The binder covered a patch made mostly of β-strands on Haze protective factor 1, where exposed backbone and hydrophobic side chains lay among several acidic residues. It was a 125-residue nanobody, numbered here sequentially along the chain rather than by an antibody scheme. All structures and binding effects below were predicted by computer, and none was measured.

Target: MGVSTDRVSGTVEIDRSIFGIDESRRPGEPERPFWTDLPVDAGPVQVSHGTVLVRSEAQAHDVEVTLEMGAELSKPMGAEFELLGEWPYHSGSGDLVVCTIDGPEFSFAVPADSRFVLRVFRSGGASAAARFDELMGHQYPITGLEAYHFLFVPRA

Starting nanobody: DVQLVESGGGLVQPGGSLRLSCAASGRDFSGYTMGWFRQAPGKAREFVVAINSKGRTLDAVSLEGRFTISRDNAKNTVYLQINSLRPEDTAVYYCASTGSRNSPRSTNPGRYAYWGQGTLVTVSS

Modelled complex:
């Protein structure tokens, strides 16, 4: 039974309710924050041109973020997870970087010049805001409010 | 001279546990991301786990939480605790470090500037 590197999980410390996925910049490309061309108020997830913007229901907390590449989930998604949507996604560089407003948190490799259907799942969204209000000022770090799972399904 | 030296590998039985150490020298590694990779015979080198300067980790989920990284900055040393060992964990295990302070954790070996020589772990039934 082999071990795969197509699925990783890390804790990400977010602030101002947002984090995202972006690619490393190519030479000559201008610096652009991952949220520059995406509408923050248009829902929990926005995707365009290899960039993903996520709006958490809580302002500042540690979230668990899992990235997985494959035709389907390696394990069934738990009942607490809600599918937020599906989007076409194209990676030019193949170097996907999970970012917050404070900069890069971790990176995950996919093939360069690859196309996917991106599916995004979240747990905890319905209660996260209320639980954050309860914990704010009383606990640091605040954890366990939301978890996110990003599934990159290869396409030709 | 920056050096990373792994130790603690050996022959173990399935279900056992093992702790690998990575002794770092040539600079203070407390501000750097450290990682463990492994390479089984006939396979590509694969990511196991990493820890950044703030102590947050990045984990290969397929390993089911059996691999835990930690660091002891006072000893300039990084550890890999391996529990519930299985025959498929047989590999050479490598310690790695980023070249710049406060670098993000990464599954990409190319983001790591310094590498140890590796230590062999063999799990036999």
């Amino acid at each position: 039974m082999g071990v795969s590197t197509d699925r990783v999980s890390g804790t990400v410390e977010i602030d101002r309710s947002i984090f995202g996925i972006d690619e490393s910049r190519r030479p000559g490309e201008p610096e652009r924050p991952f949220w520059t061309d995406l509408p923050v108020d248009a829902g929990p997830v926005q995707v365009s041109h290899g960039t993903v913007l996520v709006r958490s229901e809580a302002q500042a907390h540690d979230v668990e973020v899992t990235l997985e590449m494959g035709a389907e989930l390696s394990k069934p998604m738990g009942a607490e997870f809600e599918l937020l949507g599906e989007w076409p996604y194209h990676s030019g560089s193949g170097d996907l970087v999970v970012c917050t407003i404070d900069g890069p948190e971790f990176s995950f490799a996919v093939p360069a010049d690859s196309r996917f259907v991106l599916r995004v799942f979240r747990s905890g969204g319905a209660s996260a805001a209320a639980r954050f209000d309860e914990l704010m000022g009383h606990q640091y770090p605040i954890t366990g409010l939301e978890a996110y799972h990003f599934l990159f399904v290869p396409r030709a | 001279d920056v050096q990373l030296v792994e130790s603690g590998g050996g022959l173990v039985q399935p279900g056992g546990s093992l702790r690998l150490s990575c002794a770092a020298s040539g600079r203070d590694f407390s501000g750097y991301t450290m990682g463990w990779f492994r390479q089984a015979p006939g396979k590509a080198r694969e990511f196991v786990v990493a820890i950044n300067s703030k102590g947050r980790t990045l984990d290969a989920v397929s390993l089911e939480g059996r691999f835990t990284i930690s660091r002891d900055n006072a000893k300039n040393t990084v550890y890999l605790q391996i529990n519930s060992l299985r025959p498929e964990d047989t590999a050479v295990y490598y310690c790695a470090s980023t070249g710049s302070r406060n670098s993000p954790r990464s599954t990409n070996p190319g983001r790591y500037a310094y590498w140890g020589q590796g230590t062999l772990v063999t799990v036999s039934s």

In the starting model, CDR2 and nearby framework residues lay along target Arg7 to Glu13, while CDR3 met target Pro104 to Ser107. Each trial mutated the best design so far, called the reference, and was compared with it.

## Trial 1: Position 105

Arg105→Leu in CDR3 ranked far worse. The arginine had formed a salt bridge with target Glu105, packed against target Phe106, and hydrogen-bonded to the backbone of target Thr11, Glu105 and Ser107. The variant could not be placed reliably on the target. Leucine's missing charge or its shorter, branched shape might have been responsible.

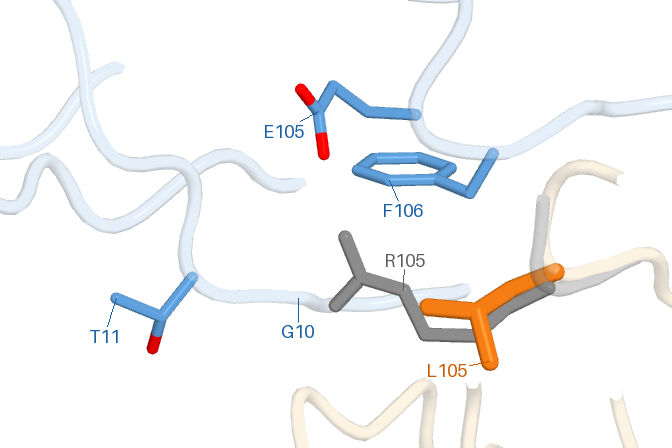
Arg105→Leu near target Thr11, Glu105 and Phe106, with the old side chain gray, the new one orange and target residues blue. Throughout, dashed lines are the polar contacts of just the one model drawn; the text follows the consensus of the predictions, so the two can differ.

## Trial 2: Position 59

Asp59→Pro in CDR2 was predicted to impair binding severely. The aspartate's backbone had hydrogen-bonded to that of target Ser9, whereas the variant had no trustworthy bound structure. Proline lacks an amide hydrogen and restricts the backbone, so it probably disrupted this strand-like pairing.

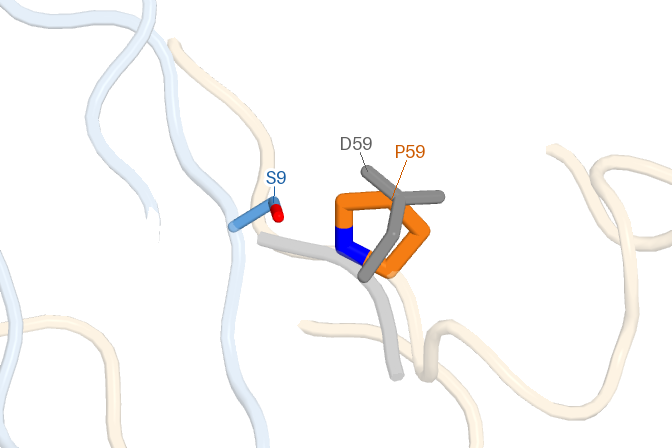
Asp59→Pro beside target Ser9.

## Trial 3: Positions 56 and 58

With Arg56→Phe/Leu58→Ser in CDR2, predicted binding was reduced. Phenylalanine rested against target Thr11 and Glu13 but could not replace arginine's salt bridges to target Glu13 and Asp62. Serine only grazed target Val8 and Phe106, which leucine had packed against.

Binder Thr57 gained a backbone hydrogen bond to target Thr11, but the framework lost Phe47's packing on target Val8 and Val61's backbone bond to target Arg7. Either mutation could have caused the decline.

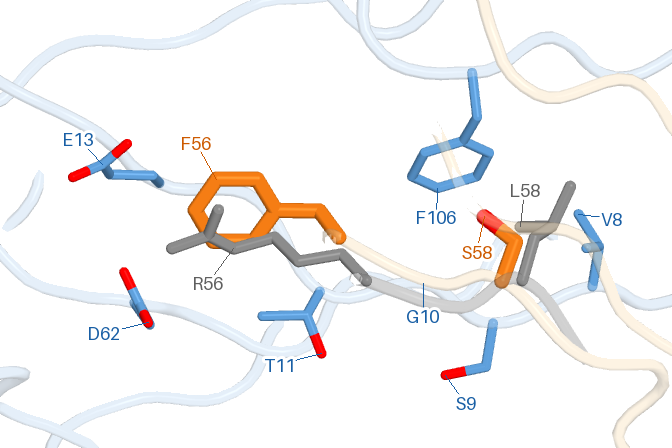
Arg56→Phe/Leu58→Ser with target Val8, Glu13, Asp62 and Phe106.

## Trial 4: Positions 104 and 105

The CDR3 pair Pro104→Met/Arg105→Lys ranked worse. Proline had touched target Pro104 and Glu105, while methionine spread across target Val97, Pro104, Phe106 and Ser107. Lysine kept the Phe106 packing and Ser107 backbone bond but, despite its charge, lost the bridge to target Glu105 and the other hydrogen bonds.

Binder Phe47 also reached target Thr5, and binder Arg56 stopped packing on target Glu13. The wider contact apparently did not offset the lost polar interactions or proline's stiffening of the loop.

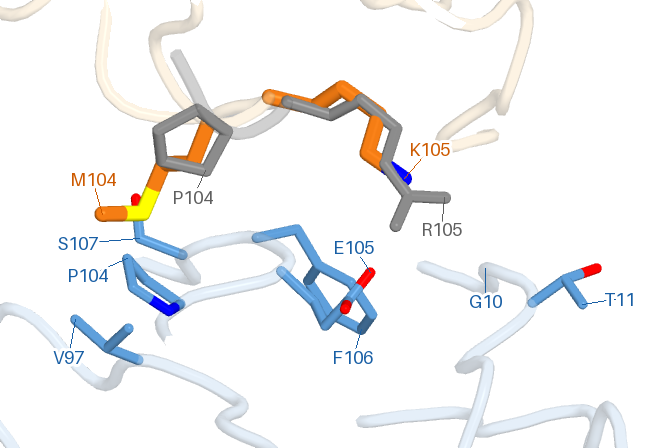
Pro104→Met/Arg105→Lys with target Val97, Pro104, Glu105, Phe106 and Ser107.

## Trial 5: Positions 106 and 107

Ser106→Leu/Thr107→Leu in CDR3 sharply reduced predicted binding. Serine had hydrogen-bonded to target Ser107, and threonine had paired with that residue's backbone while packing on target Val8. No dependable complex emerged. Larger, nonpolar side chains may have crowded this closely paired stretch.

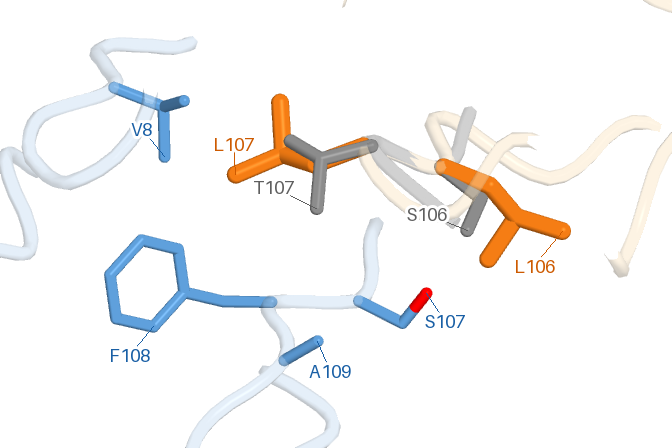
Ser106→Leu/Thr107→Leu laid onto the earlier pose, near target Val8, Ser107, Phe108 and Ala109.

## Trial 6: Positions 58 and 104

Leu58→Val/Pro104→Ala ranked far below the reference. Valine kept target Phe106 but traded Val8 for Gly10. Alanine kept target Pro104 and traded Glu105 for Phe106, while binder Arg105 added packing on target Glu105. A poorer hydrophobic fit in CDR2 or a looser CDR3 could explain the drop. The starting design remained the reference.

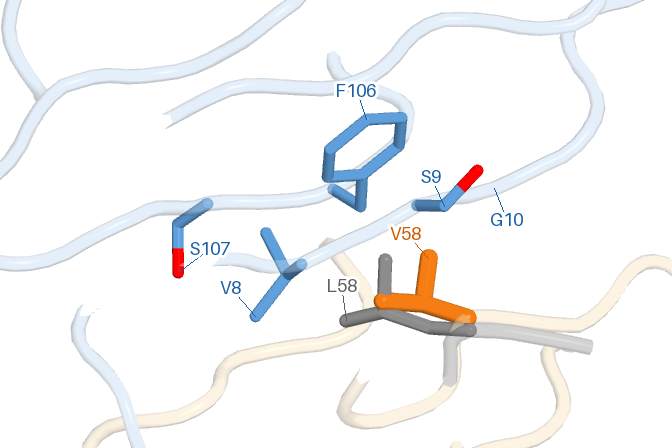
The Leu58→Val half of the pair, with target Val8, Gly10 and Phe106.

## Trial 7: Positions 105 and 111

Arg105→Met/Arg111→Gln in CDR3 was predicted to improve binding and became the reference. Methionine gave up the salt bridge to target Glu105 and the bond to target Thr11, but kept the Phe106 packing and the backbone bonds to target Glu105 and Ser107. Arg111 had bridged to target Asp95 and contacted target Ser107, whereas glutamine made no lasting contact.

Elsewhere, binder Lys54 picked up a salt bridge to target Glu105, and binder Arg56 lost its packing on target Glu13. Neither mutation was tested alone, but position 105 evidently did not require a charge. Methionine's flexible, unbranched chain may have fitted where leucine's had not.

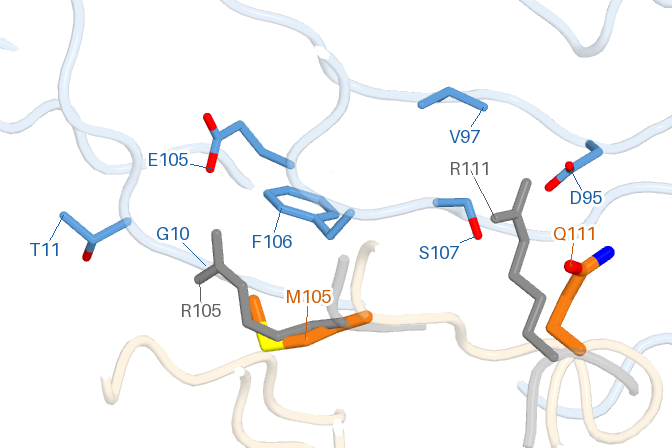
Arg105→Met/Arg111→Gln with target Asp95, Glu105, Phe106 and Ser107.

## Trial 8: Position 33

Thr33→Ser in CDR1 ranked better and was carried forward. Neither residue touched the target consistently. Binder Thr107 gained packing on target Phe108, while binder Met105 lost its backbone bond to target Glu105. Removing a methyl group may have let the loops settle differently, but the contacts offered no clear explanation.

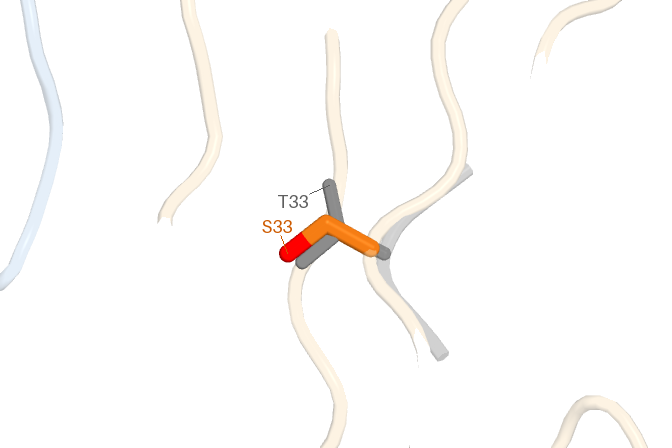
Thr33→Ser, with no target residue close enough to be drawn.

## Trial 9: Positions 105 and 106

Predicted binding fell steeply with Met105→Ile/Ser106→Lys. Isoleucine retained methionine's packing on target Phe106 and added to its hydrogen bonding with target Ser107. Lysine exchanged serine's hydrogen bond to target Ser107 for a salt bridge to target Asp95.

Binder Leu58 gained contact with target Ser9, but binder Thr107 lost its Ser107 backbone bond and Phe108 packing. The branched isoleucine or the long lysine may have displaced this part of CDR3, and the new salt bridge did not compensate.

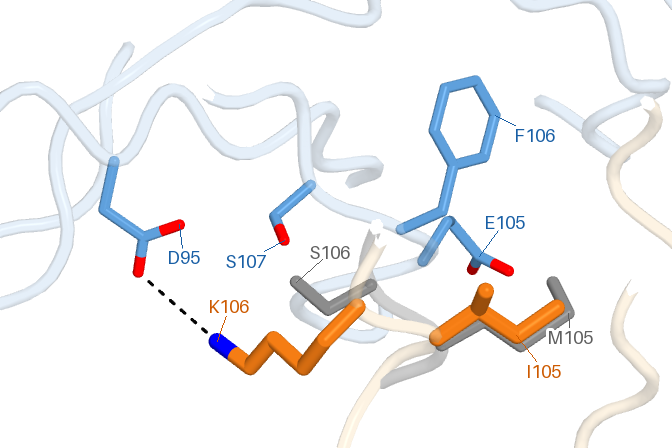
Met105→Ile/Ser106→Lys with target Asp95, Phe106 and Ser107.

## Trial 10: Position 58

Leu58→Asp ranked far worse. Leucine's packing on target Val8 and Phe106 gave way to a complex too uncertain to interpret. Burying a carboxylate against hydrophobic side chains is costly, and this single mutation gave the clearest evidence that the position favored a nonpolar residue.

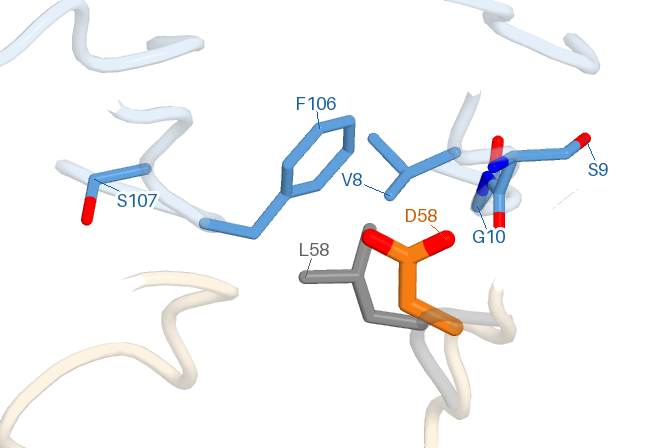
Leu58→Asp laid onto the earlier pose, near target Val8 and Phe106.

## Trial 11: Positions 58 and 105

Leu58→Asn/Met105→His was predicted to impair binding greatly. Both original residues had packed on target Phe106, and the variant found no convincing position on the target. A polar amide and a rigid, polar ring probably covered that phenylalanine poorly, though their effects could not be separated.

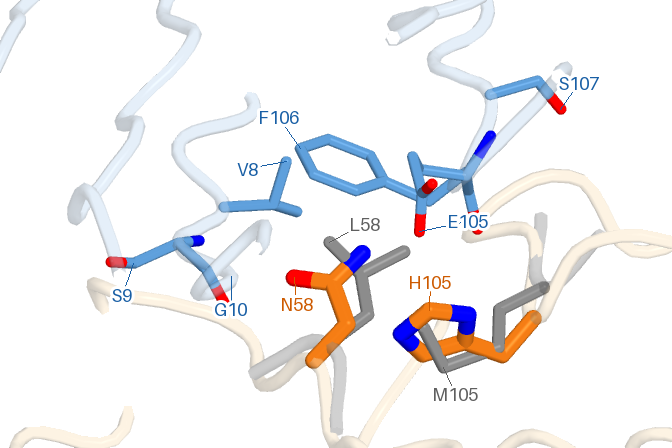
Leu58→Asn/Met105→His laid onto the earlier pose, near target Val8, Phe106 and Ser107.

## Trial 12: Positions 58 and 106

For Leu58→Arg/Ser106→Arg, the ranking was much worse. Leucine had covered target Val8 and Phe106, and serine had bonded to target Ser107, but the variant's binding mode was unresolved. Despite the acidic residues nearby, these sites likely offered too little room for bulky, charged side chains.

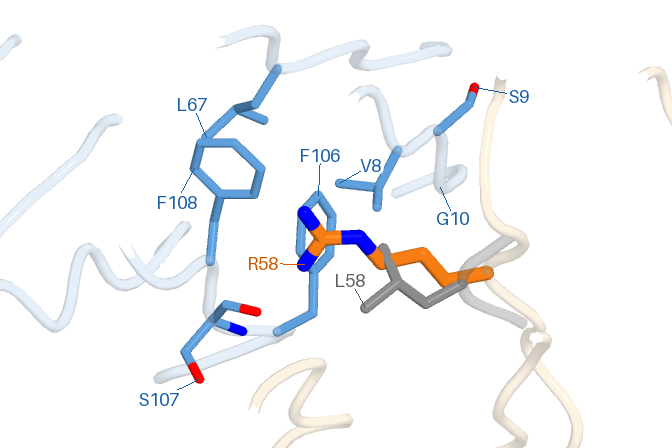
The Leu58→Arg half of the pair laid onto the earlier pose, near target Val8, Phe106 and Phe108.

## Trial 13: Positions 101 and 107

Arg101→Glu/Thr107→Asp in CDR3 improved predicted binding and became the new reference. Position 101 had no persistent target contact before or after. Aspartate kept threonine's packing on target Val8 and Phe108 and its hydrogen bond to the backbone of target Ala109, but lost the backbone pairing with target Ser107.

With no contact gained, the reason was unclear. A carboxylate can accept a strong hydrogen bond from a backbone amide, which might have helped, but the charge reversal at 101 could also have contributed.

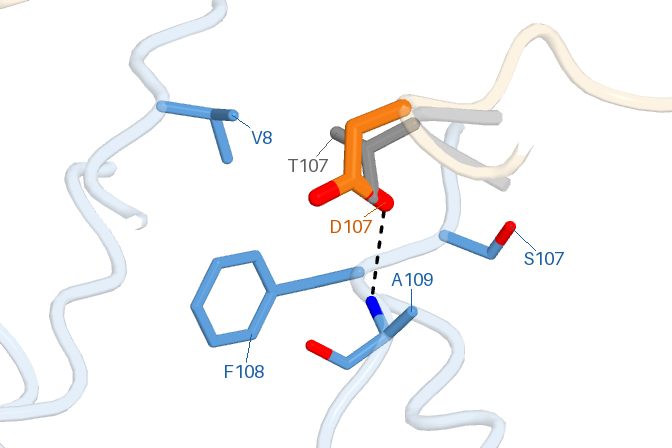
The Thr107→Asp half of the pair, with target Val8, Ser107, Phe108 and Ala109.

## Trial 14: Positions 58 and 104 revisited

On the updated reference, Leu58→Val/Pro104→Ala ranked worse, though by less than in trial 6. Valine kept leucine's contacts with target Val8 and Phe106 and added Ser9 and Gly10. Alanine, like proline, touched target Pro104 and Phe106, and binder Met105 gained a hydrogen bond to target Ser107. The contacts did not account for the loss, which may have reflected looser packing or a more flexible loop.

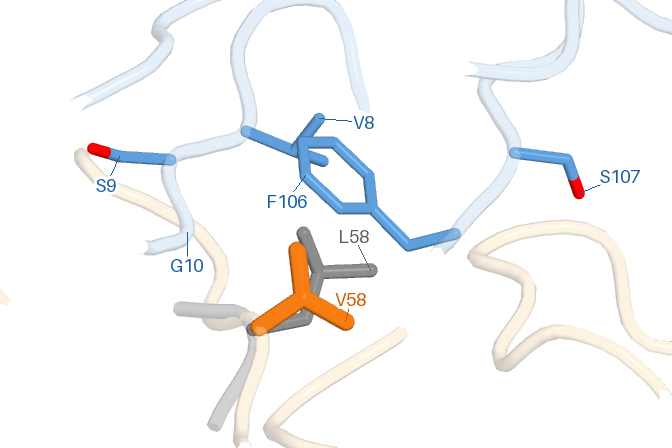
The Leu58→Val half of the pair, with target Val8, Ser9, Gly10 and Phe106.

## Trial 15: Position 57

Thr57→Tyr in CDR2 reduced predicted binding. Both residues merely brushed target Ser9, Gly10 and Thr11, so the ring added no packing. The cause was not evident, although threonine's preference for strand conformations may have helped shape CDR2.

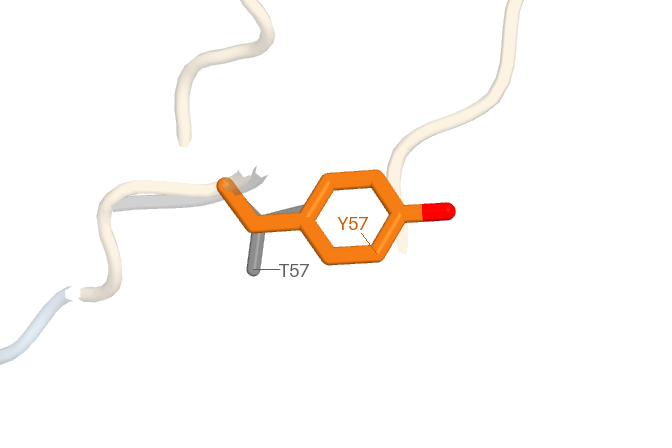
Thr57→Tyr, with no target residue near enough to be shown.

## What the target favored

The best design came from trial 13 and carried Thr33→Ser/Arg101→Glu/Arg105→Met/Thr107→Asp/Arg111→Gln. It ranked far better than the start, and its interface was predicted with confidence.

Final nanobody: DVQLVESGGGLVQPGGSLRLSCAASGRDFSGYSMGWFRQAPGKAREFVVAINSKGRTLDAVSLEGRFTISRDNAKNTVYLQINSLRPEDTAVYYCASTGSENSPMSDNPGQYAYWGQGTLVTVSS

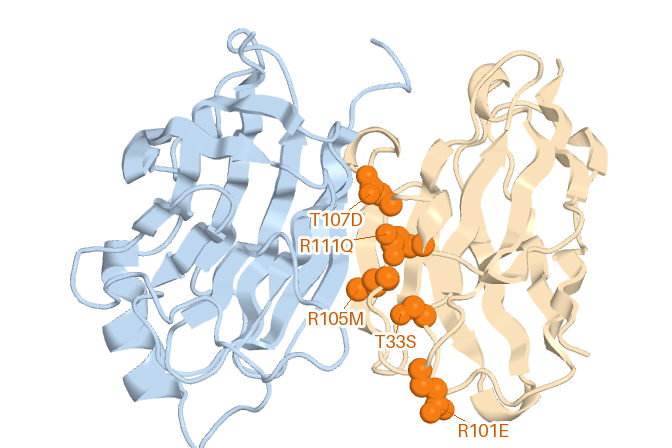
The final complex, with the target pale blue, the binder pale orange and side chains that differ from the start as orange spheres.

The predictions favored hydrophobic cover for target Val8 and Phe106. Binder Phe47, Leu58 and Val61 packed on the valine, while binder Leu58, Pro104 and the flexible Met105 packed on the phenylalanine. Backbone pairing accompanied this, joining binder Val61, Asp59 and Met105 to target Arg7, Ser9 and Ser107, respectively.

Small polar residues suited binder positions 106 and 107, with Ser106 bonding to target Ser107 and Asp107 to the backbone of target Ala109, against which binder Asn108 packed. Binder Arg56 retained its salt bridges to target Glu13 and Asp62, whereas the arginines at 101, 105 and 111 were replaceable. Serine was preferred to threonine at 33.

The predictions argued most directly against proline at binder position 59, aspartate at 58, leucine at 105 and tyrosine at 57. Paired mutations also cautioned against other replacements for Leu58, branched or ring side chains at 105, bulk at 106 and loss of the binder's Pro104.